Engineer: The site on this DUF4286 domain-containing protein from Flavobacteriales mixes strand backbone, greasy side chains and charged loops. How does a minibinder cover such a surface while satisfying the polar groups it buries?

The target sequence is MFIHNITTNVDESVVNDWLDWMHQTQIPAIMETGKFLSVKLCEVLVKEDLGGVTFAVQLTAETKEKLSSYLTDHSYKFKEAEMKLFNGKFGTFTTELKVISEYNH

The starting binder is NNDAGLEQILNEEIEDEDGDKYRLKLYKLGAHSARAKIYDADGNLAIRAELDWSGDRFEKILPVFKRISLERLAAQKR

Modelled complex:
Amino acid sequence: MFIHNITTNVDESVVNDWLDWMHQTQIPAIMETGKFLSVKLCEVLVKEDLGGVTFAVQLTAETKEKLSSYLTDHSYKFKEAEMKLFNGKFGTFTTELKVISEYNH
Amino acid sequence: NNDAGLEQILNEEIEDEDGDKYRLKLYKLGAHSARAKIYDADGNLAIRAELDWSGDRFEKILPVFKRISLERLAAQKR
Repeated sequence: MFIHNITTNVDESVVNDWLDWMHQTQIPAIMETGKFLSVKLCEVLVKEDLGGVTFAVQLTAETKEKLSSYLTDHSYKFKEAEMKLFNGKFGTFTTELKVISEYNH
Repeated sequence: NNDAGLEQILNEEIEDEDGDKYRLKLYKLGAHSARAKIYDADGNLAIRAELDWSGDRFEKILPVFKRISLERLAAQKR
């Protein structure tokens, strides 16, 4: 399994609007691509106050091919959608992770 | 991944809370995007990321990226 991890710092003035939009629109649309098995939306608990609120969206893909297909064919429109609504109010960085193991209690 | 032909827009040393040093390099991908690479003291690639920002928020997202990356690297040490 592979994780597309999207970390976004959101200006405090729009955090509630951004969260509402993520829950109601962006995440459902990403899942409708059929490229991901699941998503977690998390707040990143940073040790120091850097301004804004930082979130991590972790998109789990079953295969590297599904992740690569999403990045090539779909990712740009979701980036554009966020830019249209929250321009000047966010920055993001992405990392790609391979799941080595998973343990359940 | 091949950085040949990309403009290097940042090359700086950064330091975690333990005093361990890393090399941060940024390569321009577009007007509001960059590829980031963090190398450890032995020259091994430790973190690869793509940064995107809106407006002039580069000055905000870069410190956030550095902080989160250094915290992750410190947590991975044994």

Analyst: Every structure and outcome here is computed, and none is measured. Initially, binder E50 and D52 pair their strand with the backbone of target T94 and T92. The binder's following loop meets target N87 through F90, and its helix lies over target F93 and L50.

Engineer: What does mutating the binder with E17D+K60R do?

Analyst: Predicted binding is stronger, making this the running best. On the helix, K60 hydrogen-bonds to target L50's backbone, whereas R60 rests against target N9 and G51 and forms a salt bridge with target E12. Loop residue D17 has no lasting contact, so arginine is the likelier contributor.

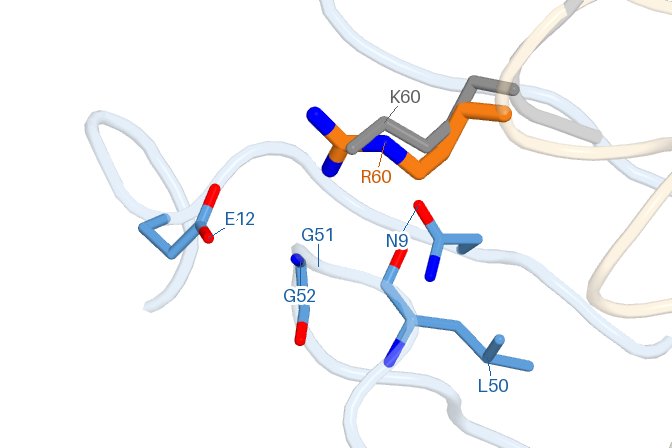
K60R near target N9, E12 and G51, with the old side chain gray, the new one orange and target residues blue. Throughout, dashed lines are the polar contacts of just the one model drawn; a bond that most other predictions lack is treated as absent in the text.

Engineer: And adding R57N+P63A?

Analyst: The modelled interface improves, and both mutations carry forward. Loop residue 57 trades packing and a salt bridge with target D11 for a hydrogen bond to target F90's backbone. Binder R60 now pairs with D11, and binder G55 bonds to target N87, suggesting a better-seated loop. Position 63 stays peripheral.

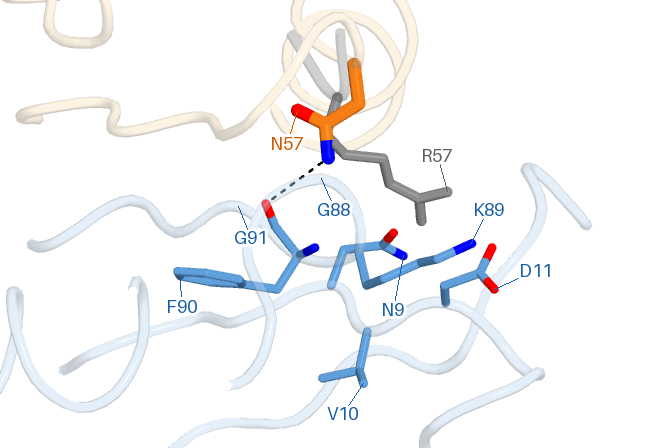
R57N near target D11, K89 and F90.

Engineer: How does G55N+A63V fare?

Analyst: It is predicted to bind far worse. N55 loses glycine's backbone bond to target N87, and V63 makes no stable contact. The loop may need glycine's freedom to turn, though valine could also disturb the helix.

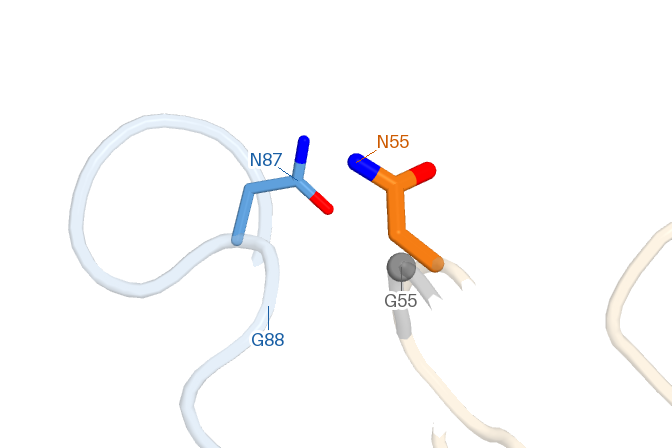
G55N beside target N87 and G88.

Engineer: What about S54N+E71F?

Analyst: Predicted binding is weaker. N54 keeps serine's loop contacts and adds a bond to target K89's backbone, but binder G55 lets go of target N87. On the helix, F71 loses glutamate's hold on target K47. Either loss could matter.

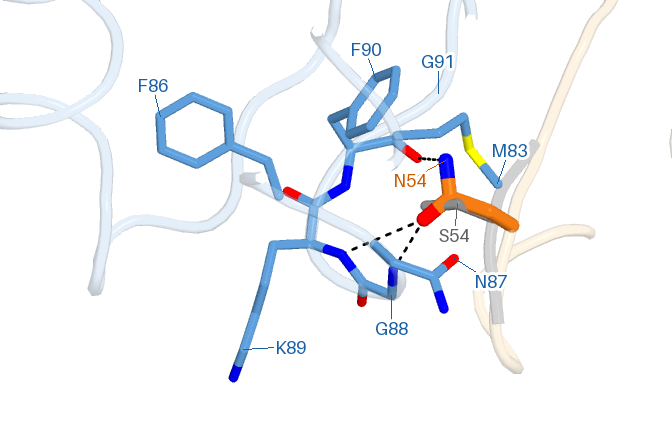
S54N among target M83, N87 and F90.

Engineer: Suppose the loop takes S54L+G55A.

Analyst: The modelled interface deteriorates sharply. Leucine lacks serine's hydroxyl, and the bonds to target G88 and F90 backbone vanish, along with packing against target M83. A55 loses the bond to target N87. This spot seems to favor hydrogen bonding over greasy bulk.

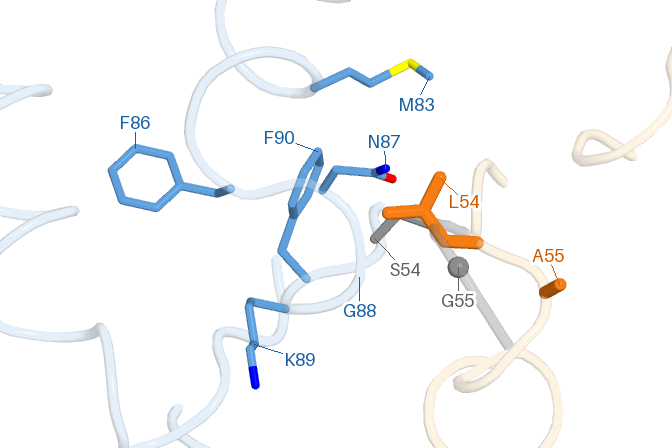
S54L+G55A near target M83, N87, G88 and F90.

Engineer: What happens with E50D+W53Y?

Analyst: That variant is inferior by the score. Strand residue D50 still pairs with target T94, and loop residue 53 only grazes the target either way. Their own contacts don't explain it, but binder S54, G55 and I68 each lose a contact, perhaps through a shifted fit.

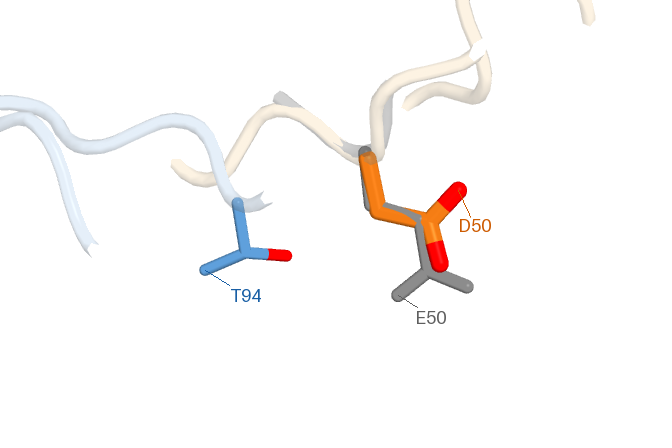
E50D beside target T94.

Engineer: And D52N+N57L+V64A?

Analyst: The combination is predicted to weaken binding. N52 keeps strand pairing but, being neutral, loses the salt bridge to target K79. L57 replaces the bond to target F90 with packing, and the smaller A64 pulls away from target N9, L50 and F93. Their effects can't be separated.

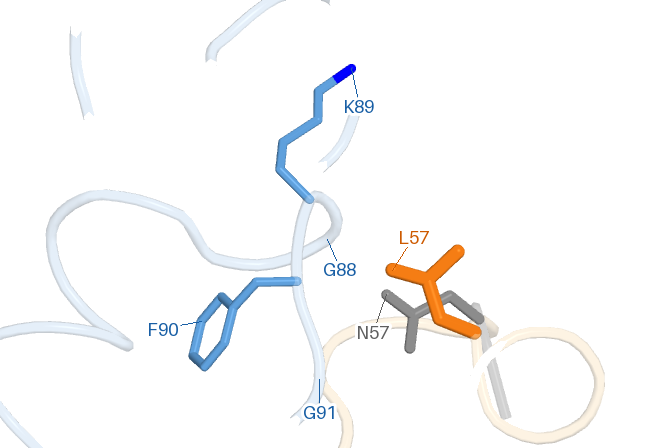
N57L against target G88, K89 and F90.

Engineer: Where does S54Q+R60W land?

Analyst: Predicted binding is much weaker. W60 packs broadly and still bonds to target N9, but cannot form arginine's salt bridge with target D11. The longer Q54 loses target M83, and binder G55 loses target N87. The added packing apparently fails to compensate.

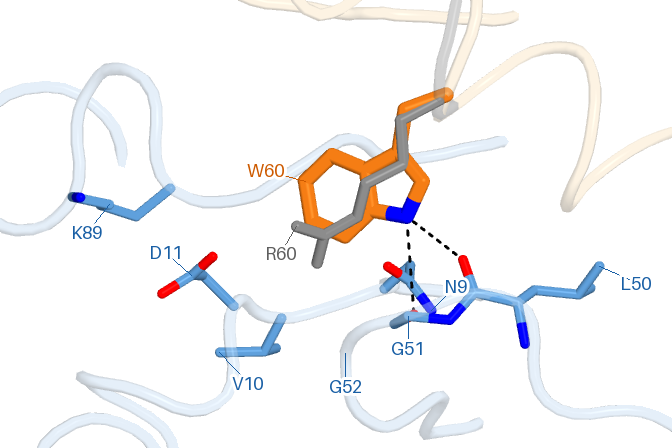
R60W near target N9, D11, L50 and K89.

Engineer: How about D52G+S54R?

Analyst: This is far inferior by the score. G52 keeps its backbone pairing but has nothing to offer target K79, while R54 loses the bonds to target G88 and F90. Every larger residue at 54 has accompanied a decline, though always alongside another mutation.

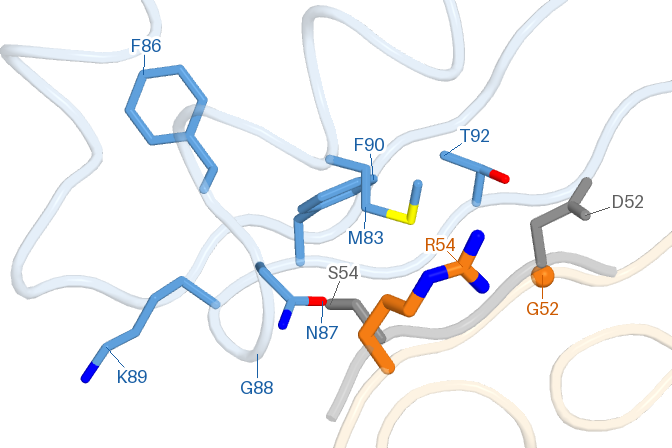
D52G+S54R near target M83, N87, F90 and T92.

Engineer: What comes of A49E+I68E?

Analyst: The variant is predicted to bind worse. Strand residue E49 gains a hydrogen bond to target T95, but on the helix E68 loses isoleucine's packing against target V44 and V46, keeping only F93. A charge on that hydrophobic patch is probably costly.

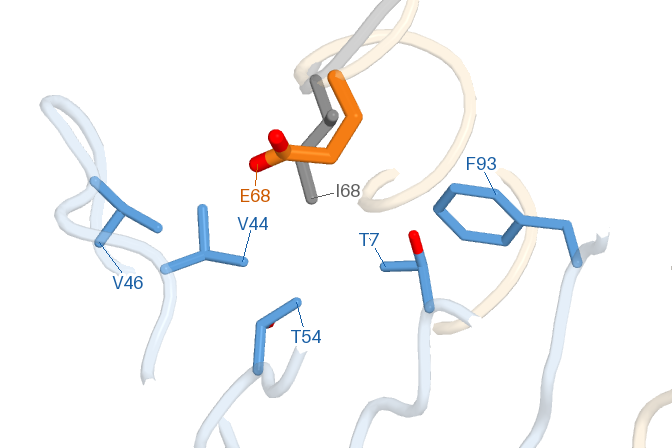
I68E near target V44, V46 and F93.

Engineer: And L45V+E71A?

Analyst: Predicted binding is essentially unchanged, so the running best stays. Binder loop position 45 has no persistent contact before or after. A71 gives up the bond and packing with target K47, which suggests that these are dispensable.

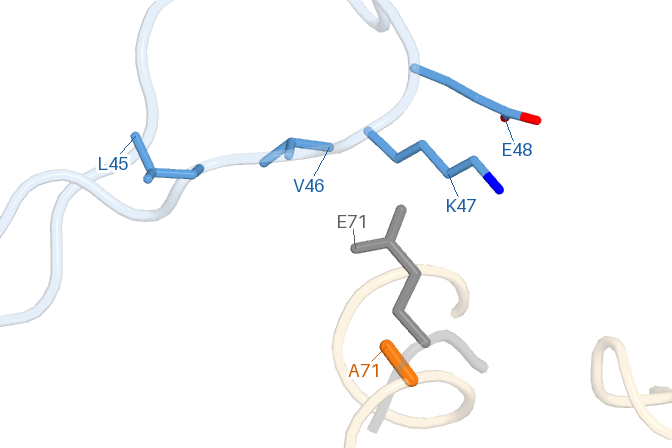
E71A near target V46, K47 and E48.

Engineer: What does I61K+S69A+A74E do along the helix?

Analyst: It is predicted to strengthen binding and becomes the running best. K61 keeps isoleucine's packing on target N9 and G91, adds F90, hydrogen-bonds to N9 and forms a salt bridge with D11, taking over both polar links from binder R60. Lysine's greasy stem and charged tip suit this mixed patch. A69 stays clear and E74 merely brushes target K47, so K61 is the likeliest cause.

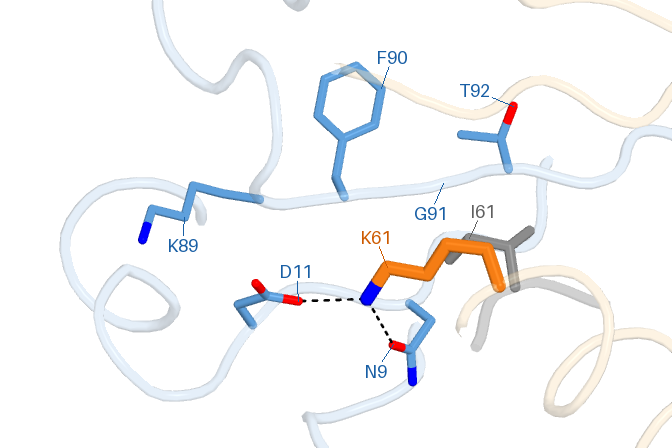
I61K among target N9, D11, F90 and G91.

Engineer: From there, E71I+E74D?

Analyst: The modelled interface is about as good as before, and neither mutation is kept. I71 loses the bond to target K47, and D74 makes no regular contact. Again, engaging that lysine looks optional.

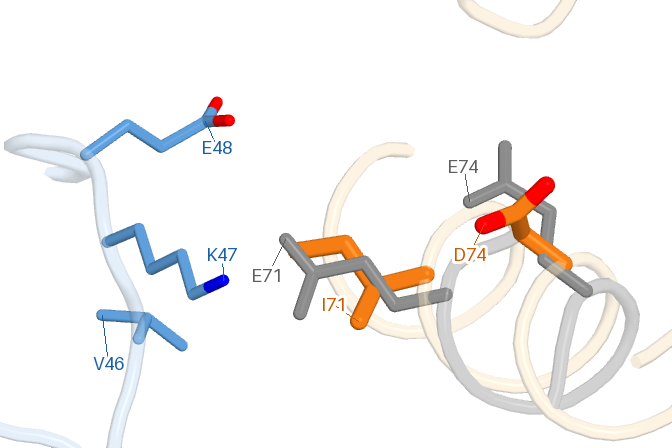
E71I+E74D near target V46, K47 and E48.

Engineer: What about G55S+K61I?

Analyst: Predicted binding weakens. S55 preserves the backbone bond to target N87, but I61 touches only target G91, losing N9, F90 and the D11 salt bridge. That supports a role for lysine, although serine may share the cost.

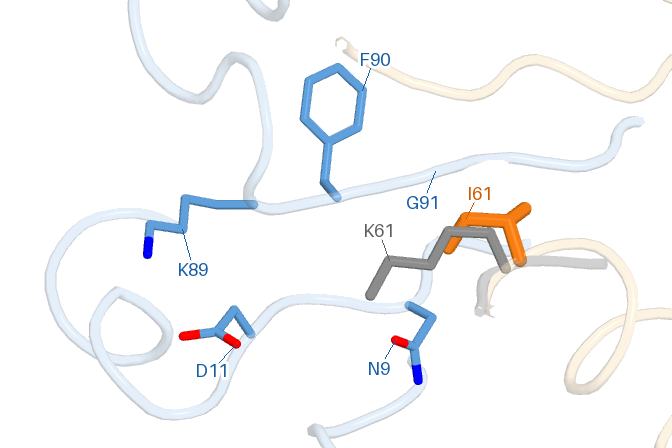
K61I near target N9, D11 and G91.

Engineer: How does E50I+V64A compare?

Analyst: It is roughly level by the score, leaving the running best in place. I50 keeps its backbone bond to target T94 but loses a salt bridge to target K79, and A64 loosens against target N9 and L50. Neither original side chain seems essential, though a renewed bridge from binder R60 to target D11 may compensate.

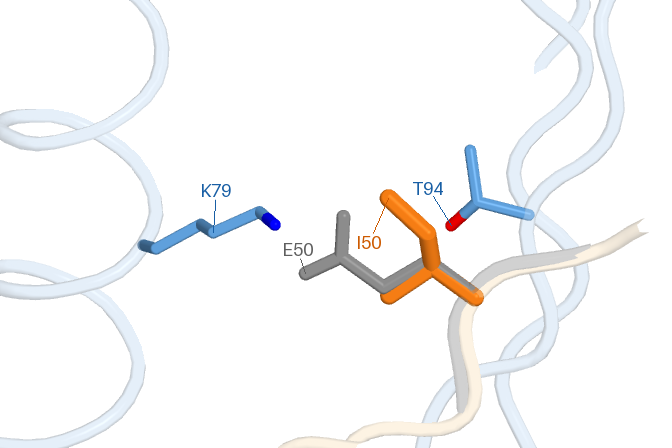
E50I near target K79 and T94.

Engineer: And R48A+I68M?

Analyst: The modelled interface deteriorates. Binder strand position 48 is marginal either way. M68 keeps target T54 and F93 and swaps L50 for T7 and V44, while binder E71 loses its bond to target K47. The contacts give no clear reason, though branched isoleucine may fit better than flexible methionine.

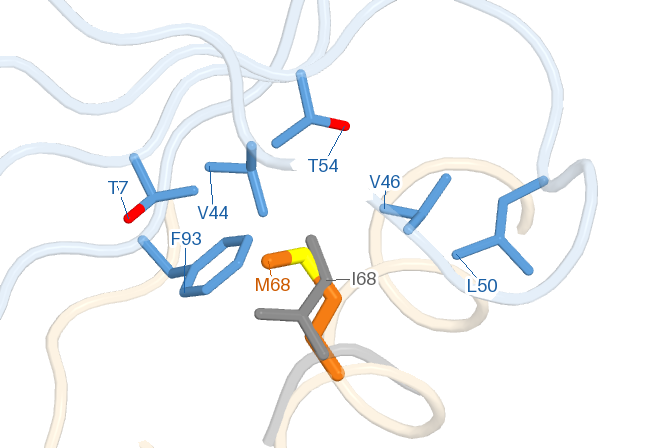
I68M among target T7, V44, L50, T54 and F93.

Engineer: Which design is best overall?

Analyst: The one carrying E17D+R57N+K60R+I61K+P63A+S69A+A74E. It is predicted to bind far better than the start, with a confidently modelled interface.

Its sequence is NNDAGLEQILNEEIEDDDGDKYRLKLYKLGAHSARAKIYDADGNLAIRAELDWSGDNFERKLAVFKRIALERLEAQKR

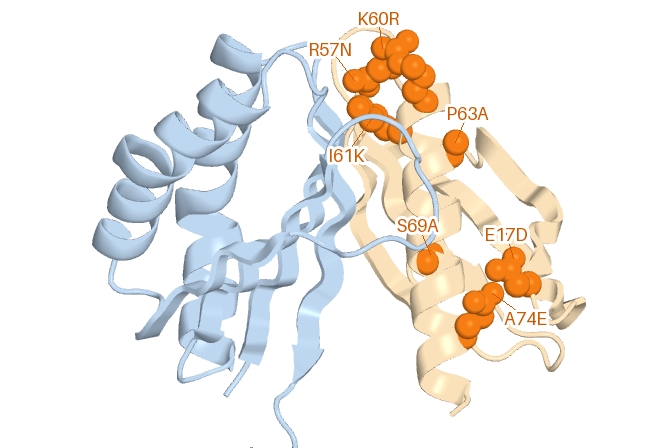
The final complex, with the target pale blue, the binder pale orange and side chains differing from the start as orange spheres.

Engineer: So what does this target want from a binder?

Analyst: The predictions favor a strand paired with target T92 and T94, with an acid at binder 52 facing target K79. They favor a compact, polar loop, with binder S54, G55 and N57 hydrogen-bonding along target N87 through F90. On the helix, they favor lysine at 61 for target N9 and D11, and hydrophobic F65 and I68 over target F93. Binder positions 50, 64 and 71 tolerate some changes. Since mutations come in groups, the warnings are inferences: avoid enlarging 54 or 55, neutralizing 52, putting tryptophan at 60, or replacing I68 with a charged or more flexible side chain.